The target was a bacterial cytotoxin, possibly a single domain of the full protein. Its binding site was largely helical, with contributions from strands and loops, and combined aromatic and aliphatic side chains with basic and small polar ones.

Target sequence: MKIIRSPRFDRAYKKLPNEIKELFKNKFRLFISSNMKHPSLRVKRIKGTKDIWEASIGMNYRFTFQKIESNVNLRVIGGHKVVEKP

Starting binder, a nanobody: EVQLVESGGGVVQPGGSLRLSCAASGFTFSSPHMYWYRQAAGIERELIASIDPGGTAFYVDSVKGRFTISRDNSENTMYLQMNSLRAEDTGLYYCAADDEPDLFKLSSDNFYWGQGTLVTVSS

This is the structural model for those sequences.
């Protein structure tokens, strides 16, 4: 599984509070090691989208991604409203 | 050279217990992230537990409450205490580790892997 980041994701990540960045790092390592399957991630497809998924990192923060073959394209990270424009 | 060596596998009856060990050597960092994976016949290898350098553990639901992961950083050894074993716990148990500092370069294809230790739960 190879990770690809969008510019939108990178801009959003840079703006996160440091505490949320640390939470993301821990959850993302779990995301990779569990192949997206760890229950605490609450991975689910976003309703109304073809192939956009969300994963929870806690404290009402989440990130959105696409599964492209064996790759993951990270789209955005932020609060609960990211699912409105994933 | 990084090496991971599992031990402690064996045959046990349902309801029994086993303790697996994973001895690690050769890492650049002293405290890698470490993992236990399990592979049953005909199924792909799956994560069952992990532990970070600080000792924080994560478990999949199927083992939570029955298995306990731990680590001794001074000995570079990870353990899996398996209690209340069931027939579905039968499989090859792998130790894995990573010390990748760049989170976005992390891939399970780049983990270090042991050779596995067999656990058989049968009556």
């Amino acid at each position: 599984m190879k990770i690809i980041r969008s510019p939108r994701f990178d801009r959003a990540y840079k703006k996160l509070p440091n505490e949320i960045k640390e939470l993301f790092k821990n959850k993302f390592r779990l995301f990779i090691s569990s192949n997206m399957k760890h229950p605490s991630l609450r991975v689910k497809r976003i309703k109304g989208t073809k192939d956009i998924w969300e994963a929870s990192i806690g404290m009402n923060y989440r990130f959105t991604f696409q599964k492209i073959e064996s790759n993951v394209n990270l789209r955005v990270i932020g609060g609960h409203k990211v699912v409105e424009k994933p | 050279e990084v090496q991971l060596v599992e031990s402690g596998g064996g045959v046990v009856q349902p309801g029994g217990s086993l303790r697996l060990s994973c001895a690690a050597s050769g890492f650049t960092f002293s405290s890698p992230h470490m993992y236990w994976y399990r592979q049953a016949a005909g199924i792909e290898r799956e994560l069952i537990a992990s532990i970070d350098p600080g000792g924080t553990a994560f478990y999949v639901d199927s083992v939570k409450g029955r298995f306990t992961i731990s680590r001794d950083n001074s000995e570079n050894t990870m353990y899996l205490q398996m209690n209340s074993l069931r027939a579905e716990d039968t499989g090859l148990y792998y130790c894995a580790a990573d010390d990748e500092p760049d989170l976005f370069k992390l891939s399970s294809d780049n983990f270090y892997w042991g050779q596995g230790t067999l656990v058989t739960v049968s009556s």

All structures and binding effects described here were predicted by computation, and none was measured. Residues are numbered sequentially along each chain, not by an antibody scheme, and belong to the binder unless assigned to the target. Each mutant was built on the best design so far, the parent sequence, which was replaced only where stated.

The binder bearing S to R at position 50 was predicted to underperform the parent sequence. S50, in CDR2, had made no steady target contact, and the mutant could not be placed reliably. A long cationic side chain may have been hard to accommodate there.

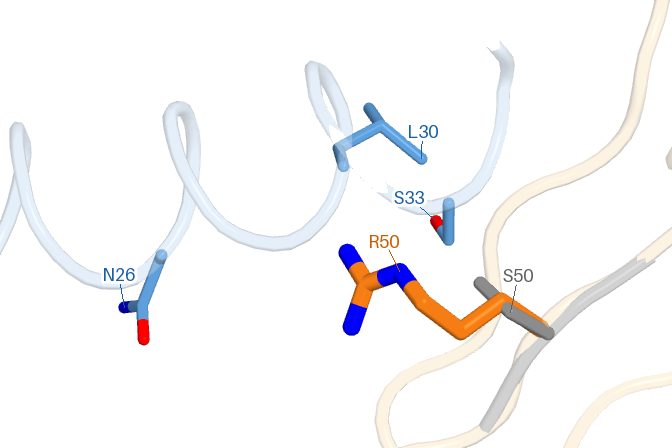
S to R at position 50, overlaid on the parent pose near target N26, L30 and S33, with the old side chain gray, the new one orange and target residues blue. Only one of the repeated predictions is pictured each time, with dashes for its possible hydrogen bonds; some don't hold up in repeat predictions, and the text doesn't count them.

Against the target, the form with F to V at position 104 and S to M at position 107 performed worse in the predictions than the parent sequence. In CDR3, F104 had rested against target R5, F9, F24, F28 and L74, whereas S107 had only grazed target M1 and I32. No dependable complex emerged. Valine may have underfilled the mostly hydrophobic patch, although the two substitutions were not separated.

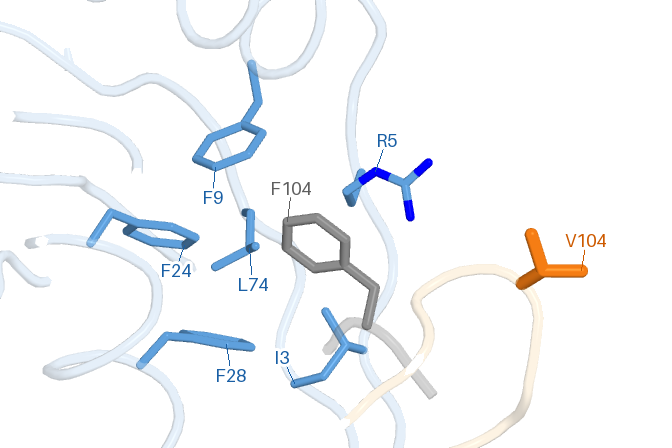
F to V at position 104, overlaid on the parent pose among target I3, R5, F9, F24, F28 and L74.

For Y to H at position 59 with E to D at position 100, the direction of predicted binding was downward. Y59 and E100 had formed backbone hydrogen bonds to target H38 and R29, respectively. Such bonds need no particular side chain, and the mutant's placement was uncertain, so the contacts left the decline unexplained.

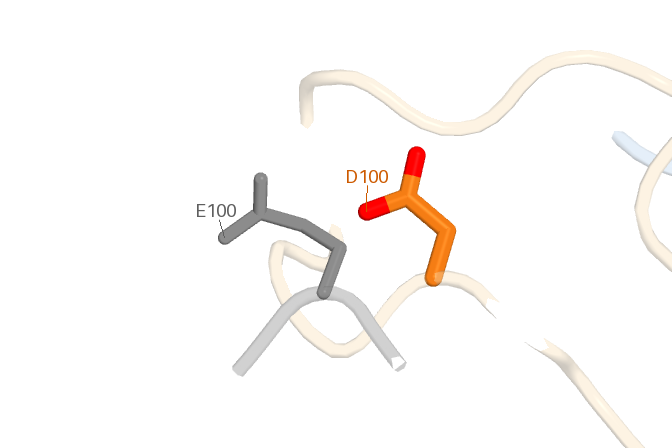
E to D at position 100, with no target residue close enough to be drawn.

With H to Q at position 33, the mutant's predicted affinity sank below that of the parent sequence. H33, in CDR1, had lain against target R29 and hydrogen-bonded to it. Flexible glutamine may have been a poor replacement for a flat ring, but no reliable binding geometry was obtained.

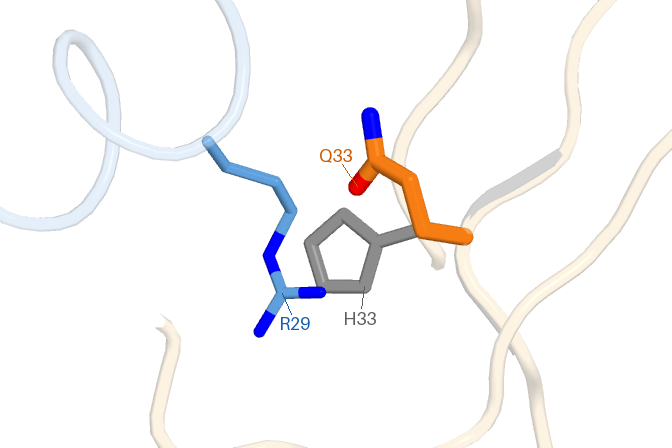
H to Q at position 33, overlaid on the parent pose beside target R29.

Computed affinity after F to K at position 58 stood below that of the parent sequence. This CDR2 phenylalanine had contacted target L30 and H38, whereas the mutant found no well-defined position. Added positive charge plausibly suited the basic site poorly.

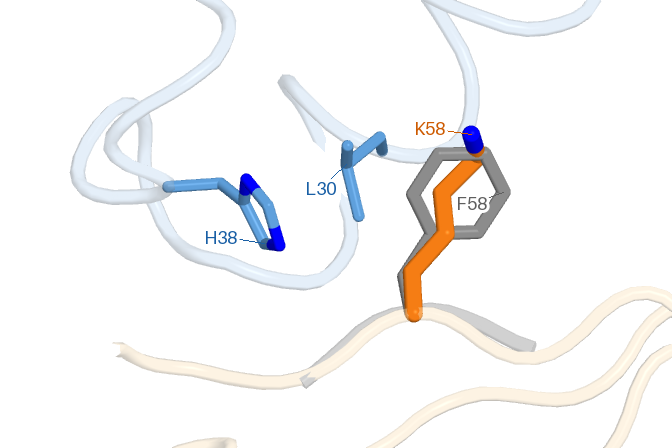
F to K at position 58, overlaid on the parent pose beside target L30 and H38.

The binder bearing S to I at position 108 was predicted to outperform the parent sequence by a wide margin. Serine had scarcely reached target I32, while isoleucine nestled against both target I32 and S33, presumably burying more of the helix under nonpolar surface. This mutant became the parent sequence.

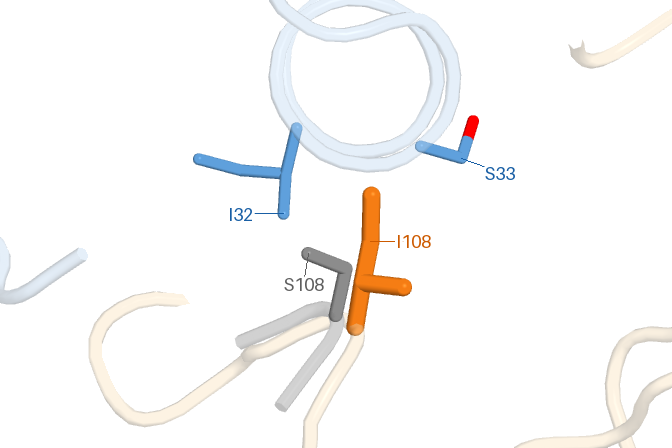
S to I at position 108, with target I32 and S33.

Against the target, the form with H to K at position 33 performed far worse in the predictions than the parent sequence. Histidine had leaned on target R29, and the lysine mutant yielded no trustworthy complex. Repulsion between two cationic side chains was a likely cause.

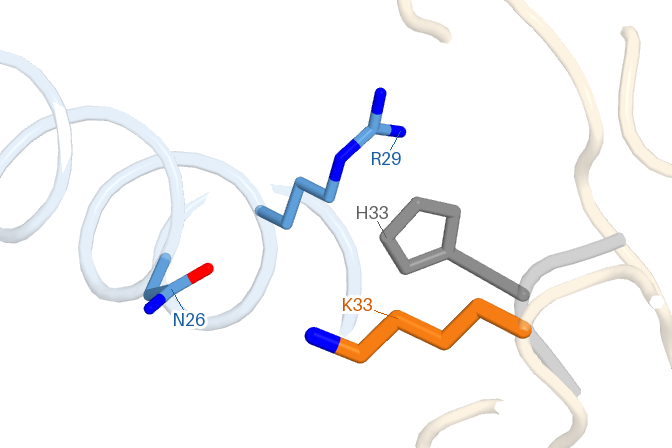
H to K at position 33, with target N26 and R29.

For F to Y at position 104, predicted binding showed no clear shift. Tyrosine kept the contacts with target R5, F24, F28 and L74 and exchanged target F9 for I3. The patch apparently tolerated a hydroxyl group when the aromatic ring remained.

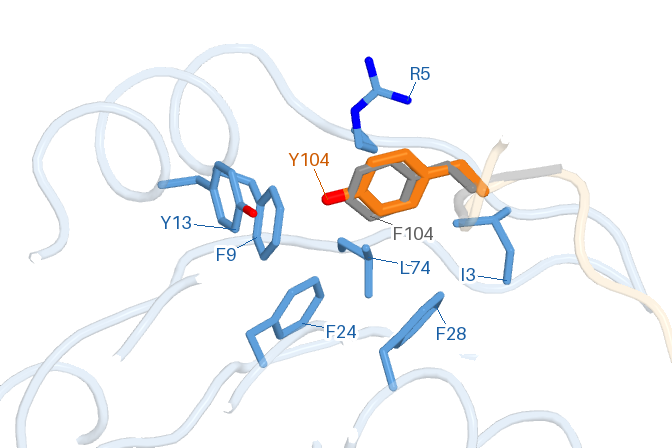
F to Y at position 104, with target I3, R5, F9, Y13, F24, F28 and L74.

With Y to W at position 35, the mutant's expected affinity fell below that of the parent sequence. The CDR1 tyrosine had touched target R29 and S33, of which tryptophan kept only S33. I108 also lost its contacts with target I32 and S33, suggesting that the larger ring disturbed the neighbouring fit.

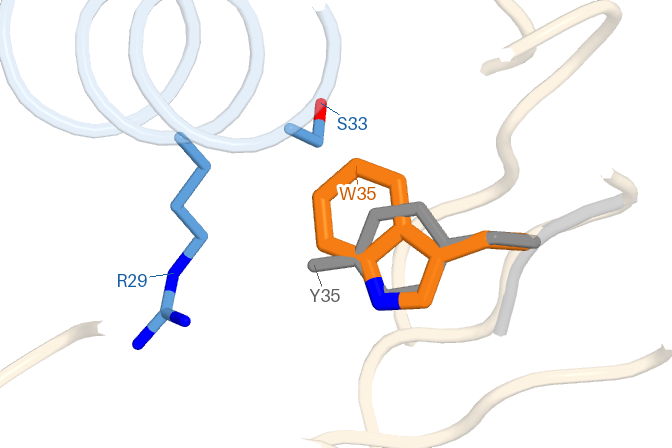
Y to W at position 35, with target R29 and S33.

Modelled affinity after F to Q at position 104 stood far below that of the parent sequence. Glutamine stayed against target R5 and hydrogen-bonded to it, but gave up target F9, F24, F28 and L74. In addition, L103 parted from target F24, and I108 from target I32 and S33. The polar bond seemingly could not repay the lost hydrophobic burial.

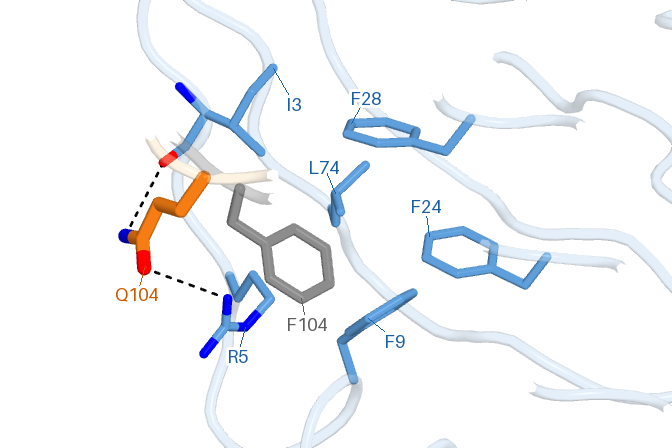
F to Q at position 104, with target I3, R5, F9, F24, F28 and L74.

The binder bearing Y to L at position 35 and Y to F at position 59 was predicted to underperform the parent sequence. Leucine lost the contact with target R29 and only brushed target S33, while F59 preserved the backbone hydrogen bond to target H38. This pointed to position 35, although neither substitution was tested alone.

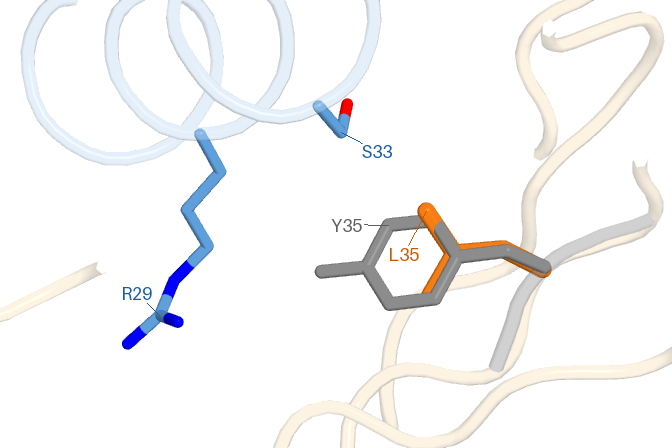
Y to L at position 35, with target R29 and S33.

Against the target, the form with S to R at position 107 was computed to perform on a par with the parent sequence. Serine had marginal contact with target M1 and I32, and arginine with M1 alone. The position was probably too peripheral for the charge to matter.

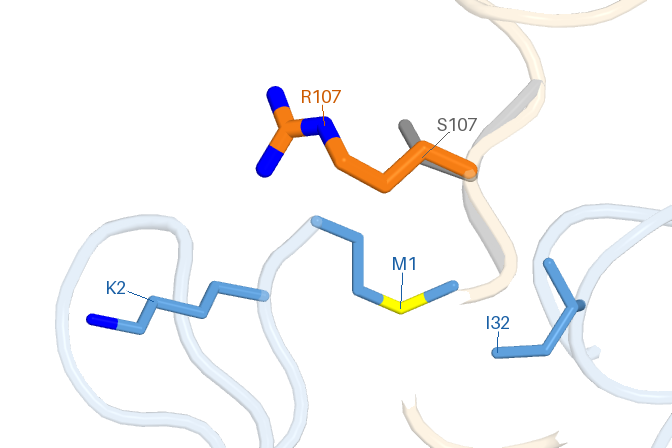
S to R at position 107, with target M1, K2 and I32.

For L to I at position 103, predicted binding moved upward. Isoleucine retained this CDR3 position's contacts with target K25, F28 and R29, but not F24. Meanwhile, F104 traded target F28 for Y13, and I108 ceased to rest on target I32 and S33. Branching nearer the backbone may have reseated the loop, though the contacts alone did not explain the gain. The substitution was carried forward in the parent sequence.

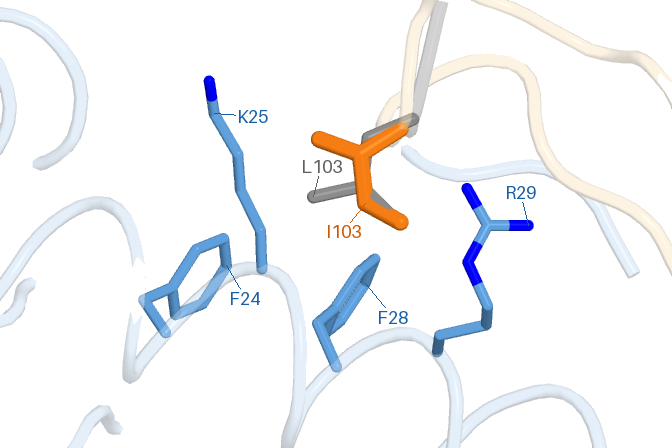
L to I at position 103, with target F24, K25, F28 and R29.

With L to D at position 106, the mutant's predicted affinity sank far below that of the parent sequence. Leucine had lain across target R29 and I32, whereas aspartate formed a salt bridge with that arginine. H33 lost its hydrogen bond to target R29 and F104 its contact with target Y13, although I103 reached target F24. The ion pair probably failed to offset the lost packing and the cost of desolvating a carboxylate.

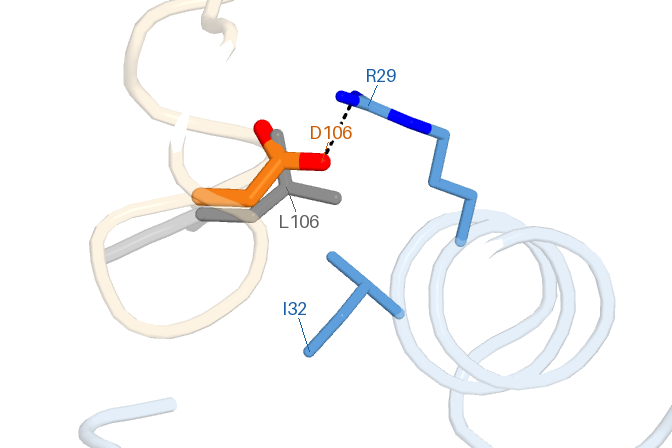
L to D at position 106, with target R29 and I32.

Computed affinity after Y to R at position 35 and F to N at position 111 stood far below that of the parent sequence. R35 still touched target S33 but brought a like charge close to target R29. N111 lacked phenylalanine's contact with target S33, and F104 withdrew from target Y13. Both repulsion and lost packing may have contributed.

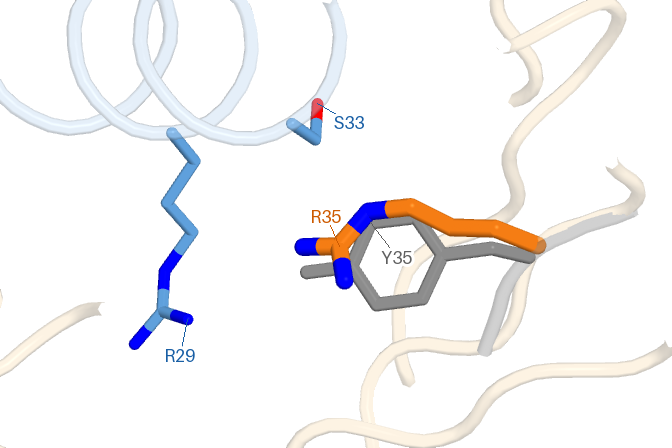
Y to R at position 35, with target R29 and S33.

The binder bearing H to F at position 33 was predicted to perform like the parent sequence. Phenylalanine remained against target R29 without histidine's hydrogen bond. Together with the glutamine and lysine mutants, this suggested that a flat ring mattered more than hydrogen bonding.

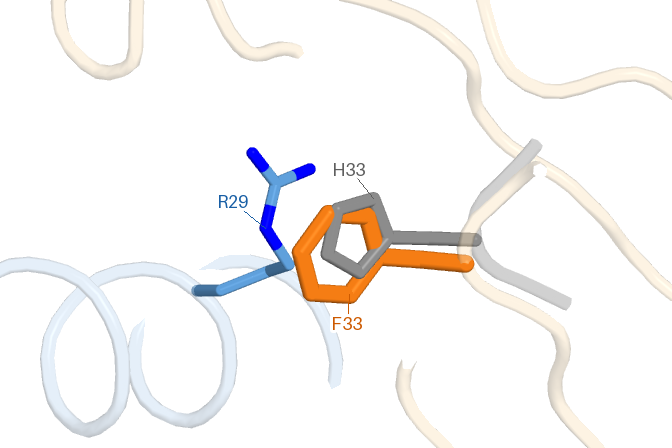
H to F at position 33, with target R29.

Against the target, the form with F to S at position 58 and D to N at position 99 performed better in the predictions than the parent sequence. S58 kept the contact with target L30 but not H38, and position 99 had no steady target contact before or after. The contacts did not account for the gain, and neither substitution could be credited alone. Both entered the parent sequence.

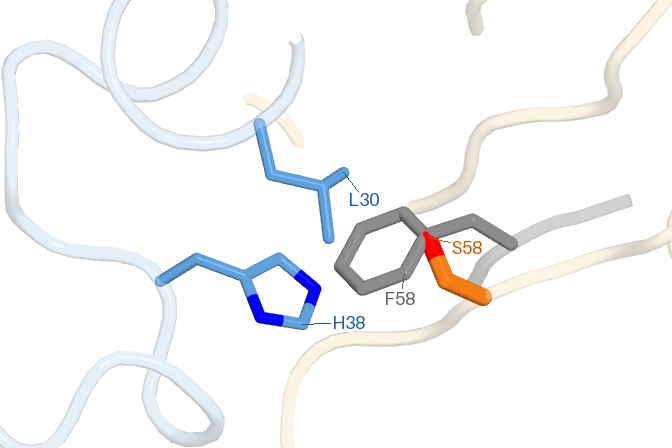
F to S at position 58, with target L30 and H38.

For Y to H at position 59, predicted binding was essentially unmoved. The backbone hydrogen bond to target H38 gave way to a glancing contact, while S58 gained a hydrogen bond to the same residue, perhaps in compensation.

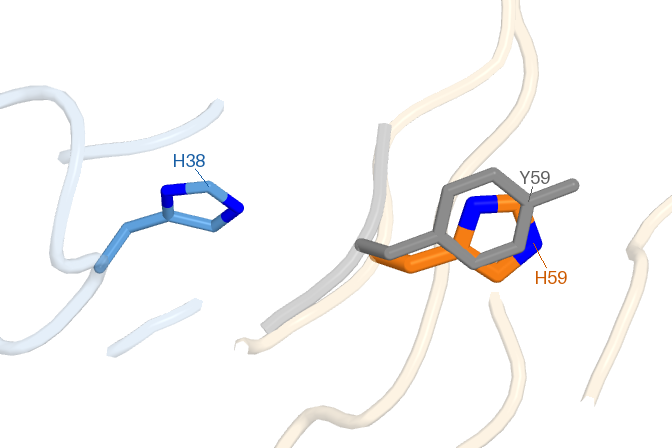
Y to H at position 59, with target H38.

The best design overall combined F to S at position 58, D to N at position 99, L to I at position 103 and S to I at position 108. It was predicted to bind far better than the starting nanobody, and its interface was modelled with confidence.

Final sequence: EVQLVESGGGVVQPGGSLRLSCAASGFTFSSPHMYWYRQAAGIERELIASIDPGGTASYVDSVKGRFTISRDNSENTMYLQMNSLRAEDTGLYYCAADNEPDIFKLSIDNFYWGQGTLVTVSS

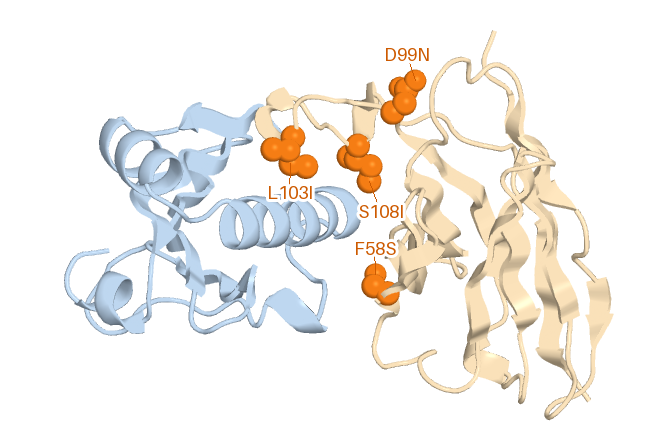
The whole final complex, with the target pale blue, the binder pale orange and the side chains that differ from the start as orange spheres.

Taken together, the predictions favored a hydrophobic CDR3 face: an aromatic ring at position 104 for the patch around target F24 and L74, isoleucine at 103, and leucine at 106 across target R29 and I32. Isoleucine at 108 brought a large predicted gain, although its contacts did not persist in the final complex. Around target R29 and S33, the favored arrangement was a flat ring at 33 and tyrosine at 35, with F111 retained. The salt bridge from D98 to target R29 and the framework contacts of Y37, L47, V60 and D61 with target S33, S34 and P39 also supported the final interface, but were never varied. Position 58 accepted serine alongside N99, and positions 59 and 107 each tolerated a substitution. The predictions disfavored polar replacements at 104 and 106, even those forming a new bond, extra bulk at 35, and positive charge at 33, 50, 58 and probably 35.